Interviewer: A proline at the start of a helix stands out on this target, an HTH marR-type domain-containing protein. How does the nanobody meet it?

The target sequence: MEPETFPEELADALVGVQRLIRRRLRREMPDPRLRGAEAELLRLVVTRPGVGISDAAKDLGLAANSVSTLVNQLARAGYLVRETDPADRRAARLLPTPAAGARLREWRRRRADLVRRQVSRLDEADREALHAAIPALRKLADALHEEAEES

The starting nanobody: QVQLQESGGGLVQAGGSLRLSCTTSGFTSSKVILSWFRQAPGEEREFVGAIFLDDGSTYYADSVKGRFTISRDNAKNTFYLQMNSLKTEDTAVYYCAAVEWKEDKDDDWVAEGYWGQGTQVTVSS

This is the structural model for those sequences.
Amino acid sequence: MEPETFPEELADALVGVQRLIRRRLRREMPDPRLRGAEAELLRLVVTRPGVGISDAAKDLGLAANSVSTLVNQLARAGYLVRETDPADRRAARLLPTPAAGARLREWRRRRADLVRRQVSRLDEADREALHAAIPALRKLADALHEEAEES
Amino acid sequence: QVQLQESGGGLVQAGGSLRLSCTTSGFTSSKVILSWFRQAPGEEREFVGAIFLDDGSTYYADSVKGRFTISRDNAKNTFYLQMNSLKTEDTAVYYCAAVEWKEDKDDDWVAEGYWGQGTQVTVSS
């Protein structure tokens, strides 16, 4: 058995599941196309109100101009506001509106419902395997987060 | 249950001053941003300013900087919008608003948003 095959297969599976969930949620949401980057930026702003575009870009792994584009889209949709620091015109501060919380809750609810429906169609052995994997997946996520912080 | 109630709207001459109040209750977290928005007829709702409940930091829209001030009275659970040097373009319904967020045990964040009913401010020339 080749131990190197498992990490590549795991990476492919995680990317594939996430992509399919996102695609399905996009079809089921009643209004605007919820792209993964837009949802992640909105979540970041809700949990860290006042965050700047530079810090948000670092946290999301995106270029600052890409974050600015997402900010404009979310602001037009009424989910956040952008304020510019007079001392540094590139230092925008991002604040959530009341609509942001409701949007994130709806997105989470629909995602949970989708996943629940699909998991309920798996046999018991597969459900048990996925359940048992959750703690390990959390550890992997923690390790990835820590490595990003050290870089 | 979180409640927001605005008061203090009315008619004022251009160049004058007016103070809006928002009485708040029902927050279960110190992680709250309290804000003012306004909406003129036929326009979208516009951010005016905000104050963070936990550290008192304030933020203002460029259109009101230097003229409007947000403050808070912790003893009364009330925050204020002091509006000075009013202009006719400040005419709008002003809304008190809040975002409250809480840390979940599973690293999920739960956020709630609230709007007040609005109070009319009319600035006449």

Designer: That is target P98, surrounded by binder F37, A97, V99 and W115, numbering sequentially along each chain. Nearby, binder F47, F52 and Y59 cover L95 on a target strand. All structures and outcomes here are computed, with none confirmed by experiment.

Interviewer: What does A111V do in the binder's CDR3?

Designer: The alanine grazes target V46, G101 and R105. This candidate ranks worse than the start and cannot be placed reliably. The branched valine may need more room than there is.

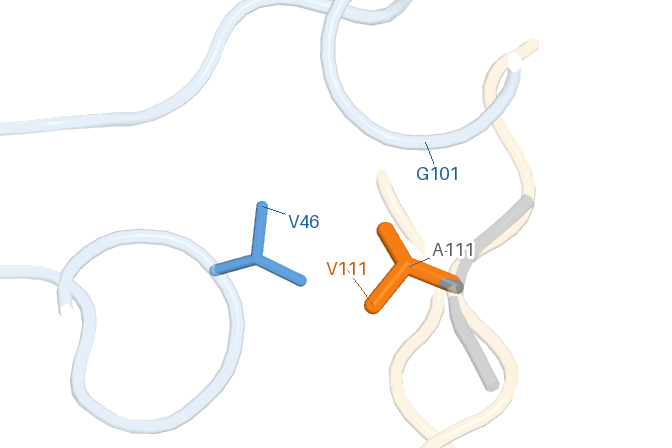
Binder edit A111V near target V46 and G101, with the old side chain gray, the new one orange and target residues blue. Here and below, any dashes link polar atoms that lie close in one sampled model; the text follows the consensus of the predictions, so the two can differ.

Interviewer: And A98V with G113W?

Designer: Both original CDR3 residues lightly touch target P98. The pair is predicted to bind more weakly, with no dependable pose. Crowding around the proline is plausible, though neither edit can be singled out.

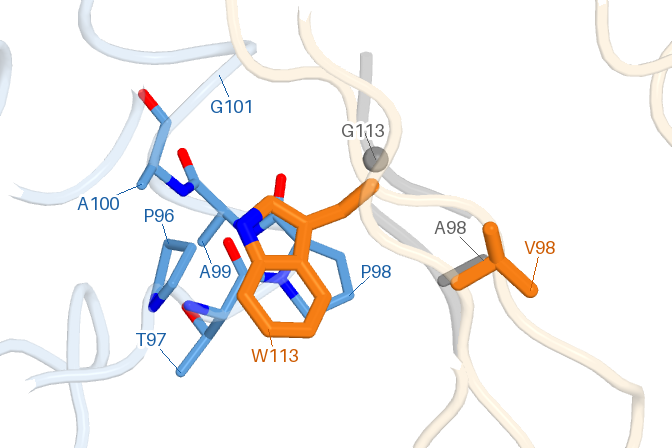
Binder edits A98V and G113W beside target P96 through G101.

Interviewer: What about A111L?

Designer: Leucine replaces the same alanine beside target V46, G101 and R105. Computed binding goes down, and the placement is uncertain. Together with valine, this suggests a tight space.

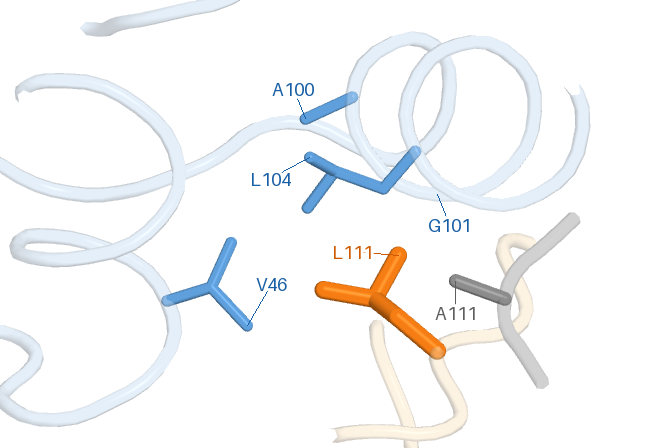
Binder edit A111L near target V46, G101 and L104.

Interviewer: How does A50W fare in CDR2?

Designer: This alanine just reaches target L95. The edit is predicted to diminish binding. No clear pose emerges, but tryptophan might crowd the binder aromatics already around that leucine.

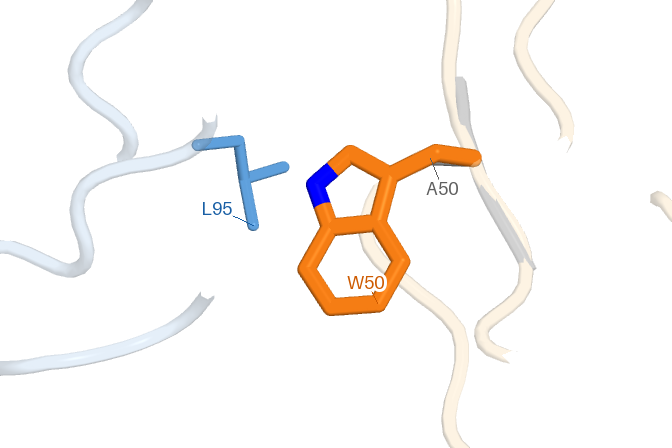
Binder edit A50W beside target L95.

Interviewer: And G113V?

Designer: The glycine skims target P98. The candidate ranks worse, without a trustworthy pose. A side chain may obstruct the target helix, or the binder may need glycine's backbone flexibility.

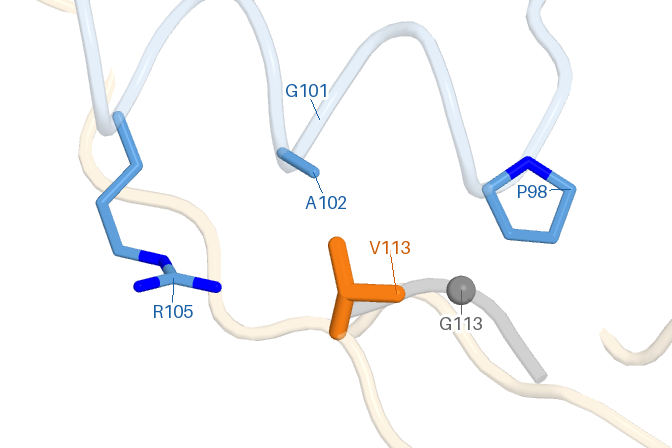
Binder edit G113V near target P98, G101, A102 and R105.

Interviewer: What happens with Y59H?

Designer: This CDR2 tyrosine rests against target R93 and L95. Computed binding is about level, so the edit is not kept. Histidine retains target L95 and hydrogen bonds to target E83, while binder Y60 and K65 gain hydrogen bonds nearby. These may offset the lost packing.

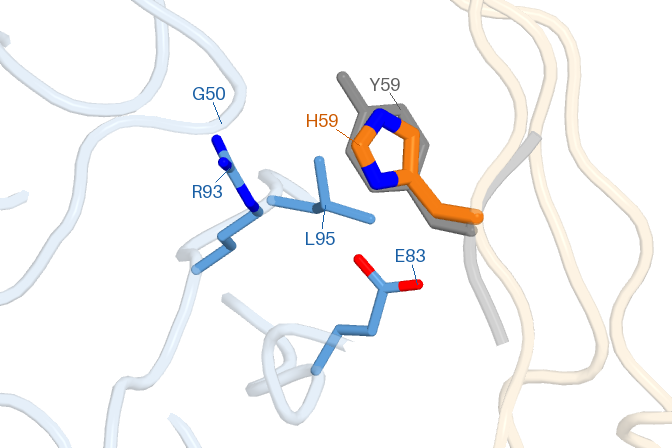
Binder edit Y59H among target G50, E83, R93 and L95.

Interviewer: What about A111L together with E112N?

Designer: The alanine lies by target V46, G101 and R105, and the glutamate forms a salt bridge with that arginine. The pair is predicted to bind more weakly, and its pose is unresolved. Since A111L alone also ranks worse, this says little about asparagine.

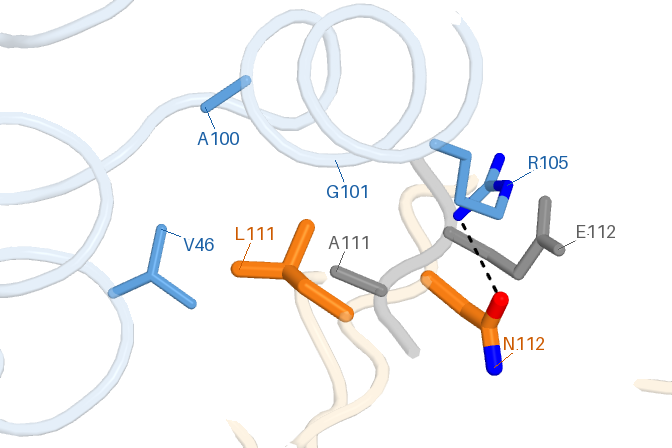
Binder edits A111L and E112N near target V46, G101 and R105.

Interviewer: And W109L, also in CDR3?

Designer: The tryptophan makes only glancing contact with target R108. This candidate ranks far better and becomes the working design. Leucine has no consistent target contact here, but binder W101 gains a hydrogen bond to the backbone of target V46 and contact with target P96. Binder A97 and V99 lose some packing. The benefit looks indirect: removing bulk may let the loop settle.

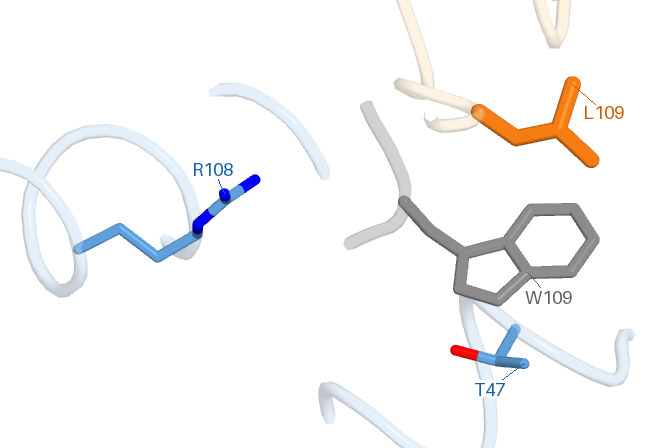
Binder edit W109L near target T47 and R108.

Interviewer: What does E112S do on that background?

Designer: The glutamate still has its salt bridge to target R105. The edit is predicted to boost binding and is carried forward. Serine hydrogen bonds to the same arginine, while binder I33 and V99 take over from W101 against target P96, and binder A97 regains target P98. A shorter side chain may allow a closer fit that outweighs the charge pair.

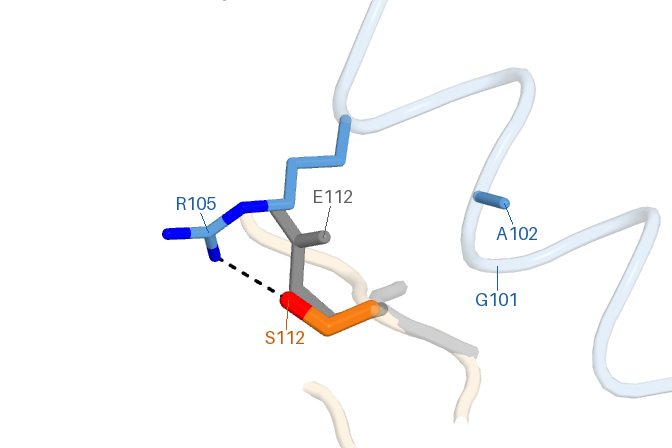
Binder edit E112S beside target G101, A102 and R105.

Interviewer: How about A50K with F52M?

Designer: The alanine borders target L95, and the phenylalanine lies against target P49 and L95. Computed binding goes down sharply, leaving no reliable pose. Burying lysine's charge by a hydrophobic patch could be costly, but the two edits are not separated.

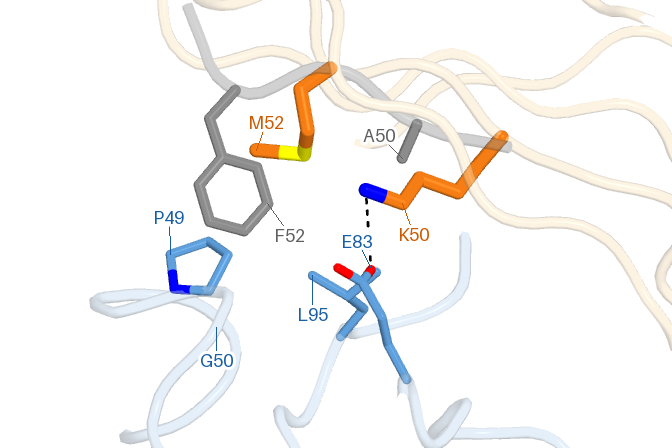
Binder edits A50K and F52M near target P49, G50, E83 and L95.

Interviewer: And G113N?

Designer: The glycine now brushes target P98, G101 and A102. This candidate ranks far worse, and its position on the target is unclear. Aromatic, branched and polar replacements all appear in lower-ranked candidates, which suggests a limit of space or backbone shape.

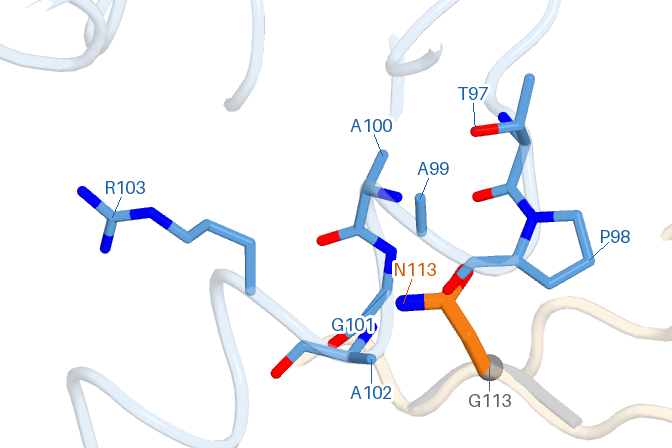
Binder edit G113N beside target T97 through R103.

Interviewer: What does V99L change?

Designer: This CDR3 valine sits against target P96, T97 and P98. The ranking is essentially unchanged, so valine stays. Leucine keeps target P96 but exchanges the others for target V46 and G101, apparently an even trade.

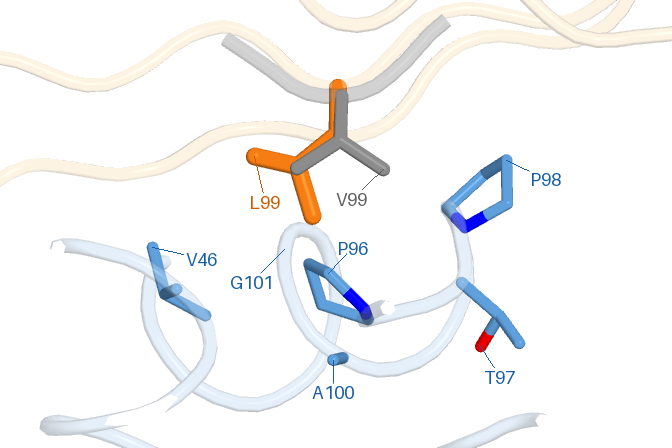
Binder edit V99L near target V46, P96, T97, P98 and G101.

Interviewer: And Y114E, at the end of CDR3?

Designer: The tyrosine has marginal contact with target P98 and R105. Predicted binding holds about steady, and the edit is left out. Glutamate forms a salt bridge with target R105 as binder S112 loses its hydrogen bond there, so one interaction may simply replace another.

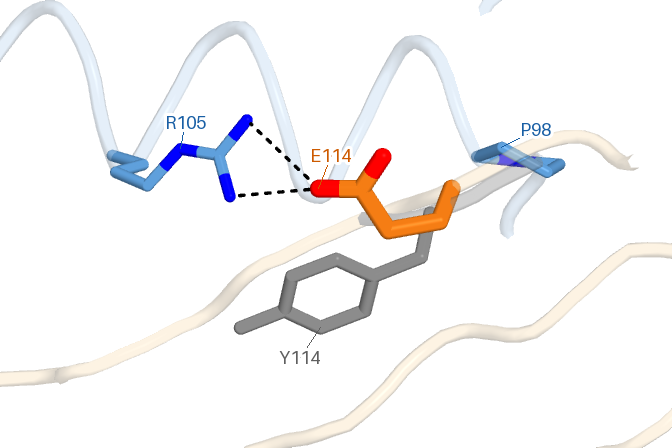
Binder edit Y114E near target P98 and R105.

Interviewer: What about L109V?

Designer: In the current working design, the leucine does contact target R43, V46 and T47. The candidate ranks about the same, and leucine remains. Valine meets target R43, T47 and L104, suggesting that either aliphatic side chain fits where tryptophan is too bulky.

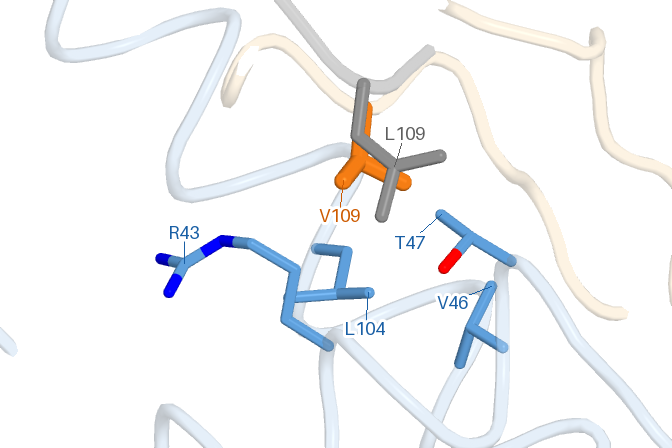
Binder edit L109V among target R43, V46, T47 and L104.

Interviewer: How does W101L fare?

Designer: This CDR3 tryptophan spans target V46, T47 and P49 and hydrogen bonds to the valine's backbone. The candidate is predicted to bind much more weakly. Leucine only touches target V46, and binder D108 loses its salt bridge to target R111, although other polar contacts appear. The broad ring and its hydrogen bond donor probably help anchor the loop.

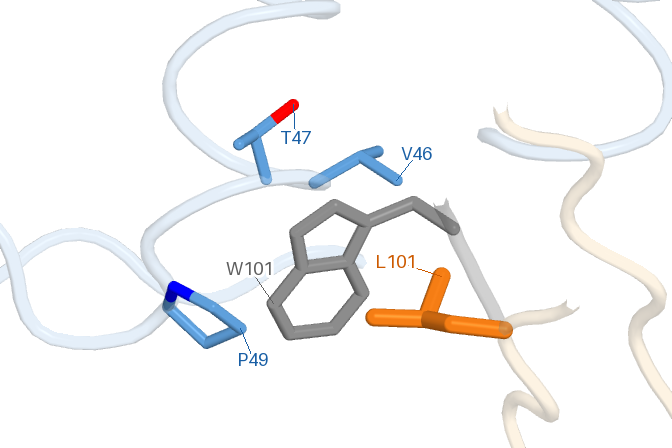
Binder edit W101L beside target V46, T47 and P49.

Interviewer: And I33L with F52N?

Designer: The CDR1 isoleucine contacts target P49 and P96, and the phenylalanine covers target P49 and L95. The pair is predicted to bind more tightly, and both edits join the working design. Leucine adds target L95 to the prolines, while asparagine scarcely reaches target P49. Binder Y59 gains a hydrogen bond to that proline's backbone and contact with target G50 and E83. The patch seems to repack, but neither edit alone can take the credit.

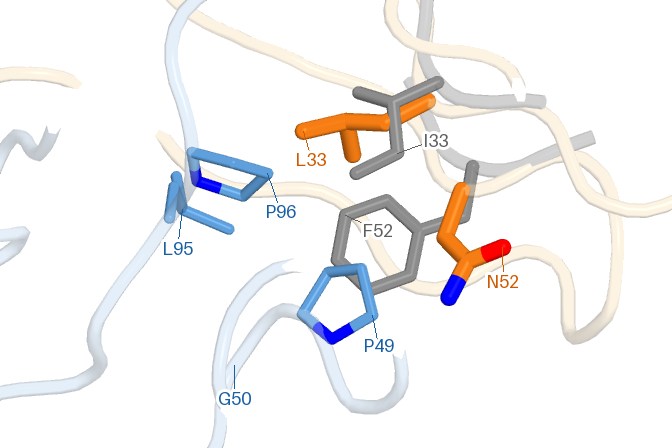
Binder edits I33L and F52N near target P49, G50, L95 and P96.

Interviewer: What does Y59F do?

Designer: The tyrosine has that hydrogen bond to target P49 and lies against target G50, E83, R93 and L95. Computed binding hardly moves, so tyrosine stays. Phenylalanine loses the bond but keeps the packing. Taken with histidine, this suggests the ring matters more than the hydroxyl.

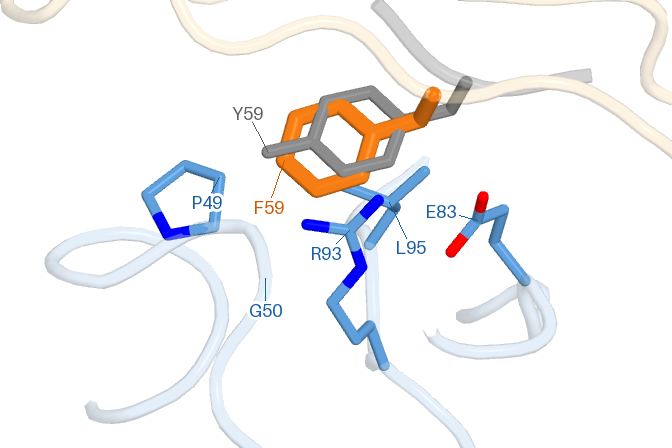
Binder edit Y59F among target P49, G50, E83, R93 and L95.

Interviewer: Which candidate ranks best overall?

Designer: The one carrying W109L, E112S, I33L and F52N. It ranks far better than the start, and its interface is predicted with confidence.

Its sequence: QVQLQESGGGLVQAGGSLRLSCTTSGFTSSKVLLSWFRQAPGEEREFVGAINLDDGSTYYADSVKGRFTISRDNAKNTFYLQMNSLKTEDTAVYYCAAVEWKEDKDDDLVASGYWGQGTQVTVSS

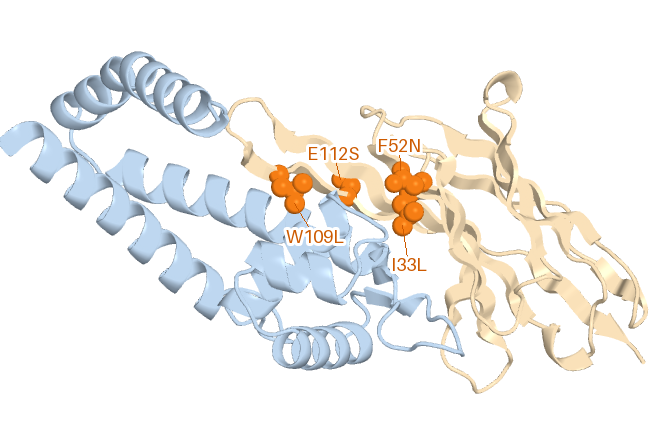
The whole final complex, with the target pale blue, the binder pale orange and side chains that differ from the start as orange spheres.

Interviewer: So what does this target want from a binder?

Designer: The predictions favor close hydrophobic cover over target P49 and the stretch from L95 to P98. Binder F37, A97, V99 and W115 surround target P98, while binder L33, F47 and Y59 cover target L95. On the binder, they favor tryptophan at 101, and accept several rings at 59 and either valine or leucine at 99 and 109. Serine is preferred to glutamate at 112, and asparagine at 52 is supported only alongside leucine at 33. Binder D104 and D108 form modelled salt bridges at the patch of target R108 and R111, though no edit tests them directly.

The predictions disfavor tryptophan at binder 109, leucine at 101, and larger side chains at binder A50, A111 and G113. Those small residues make little contact, yet they appear to have no room to grow.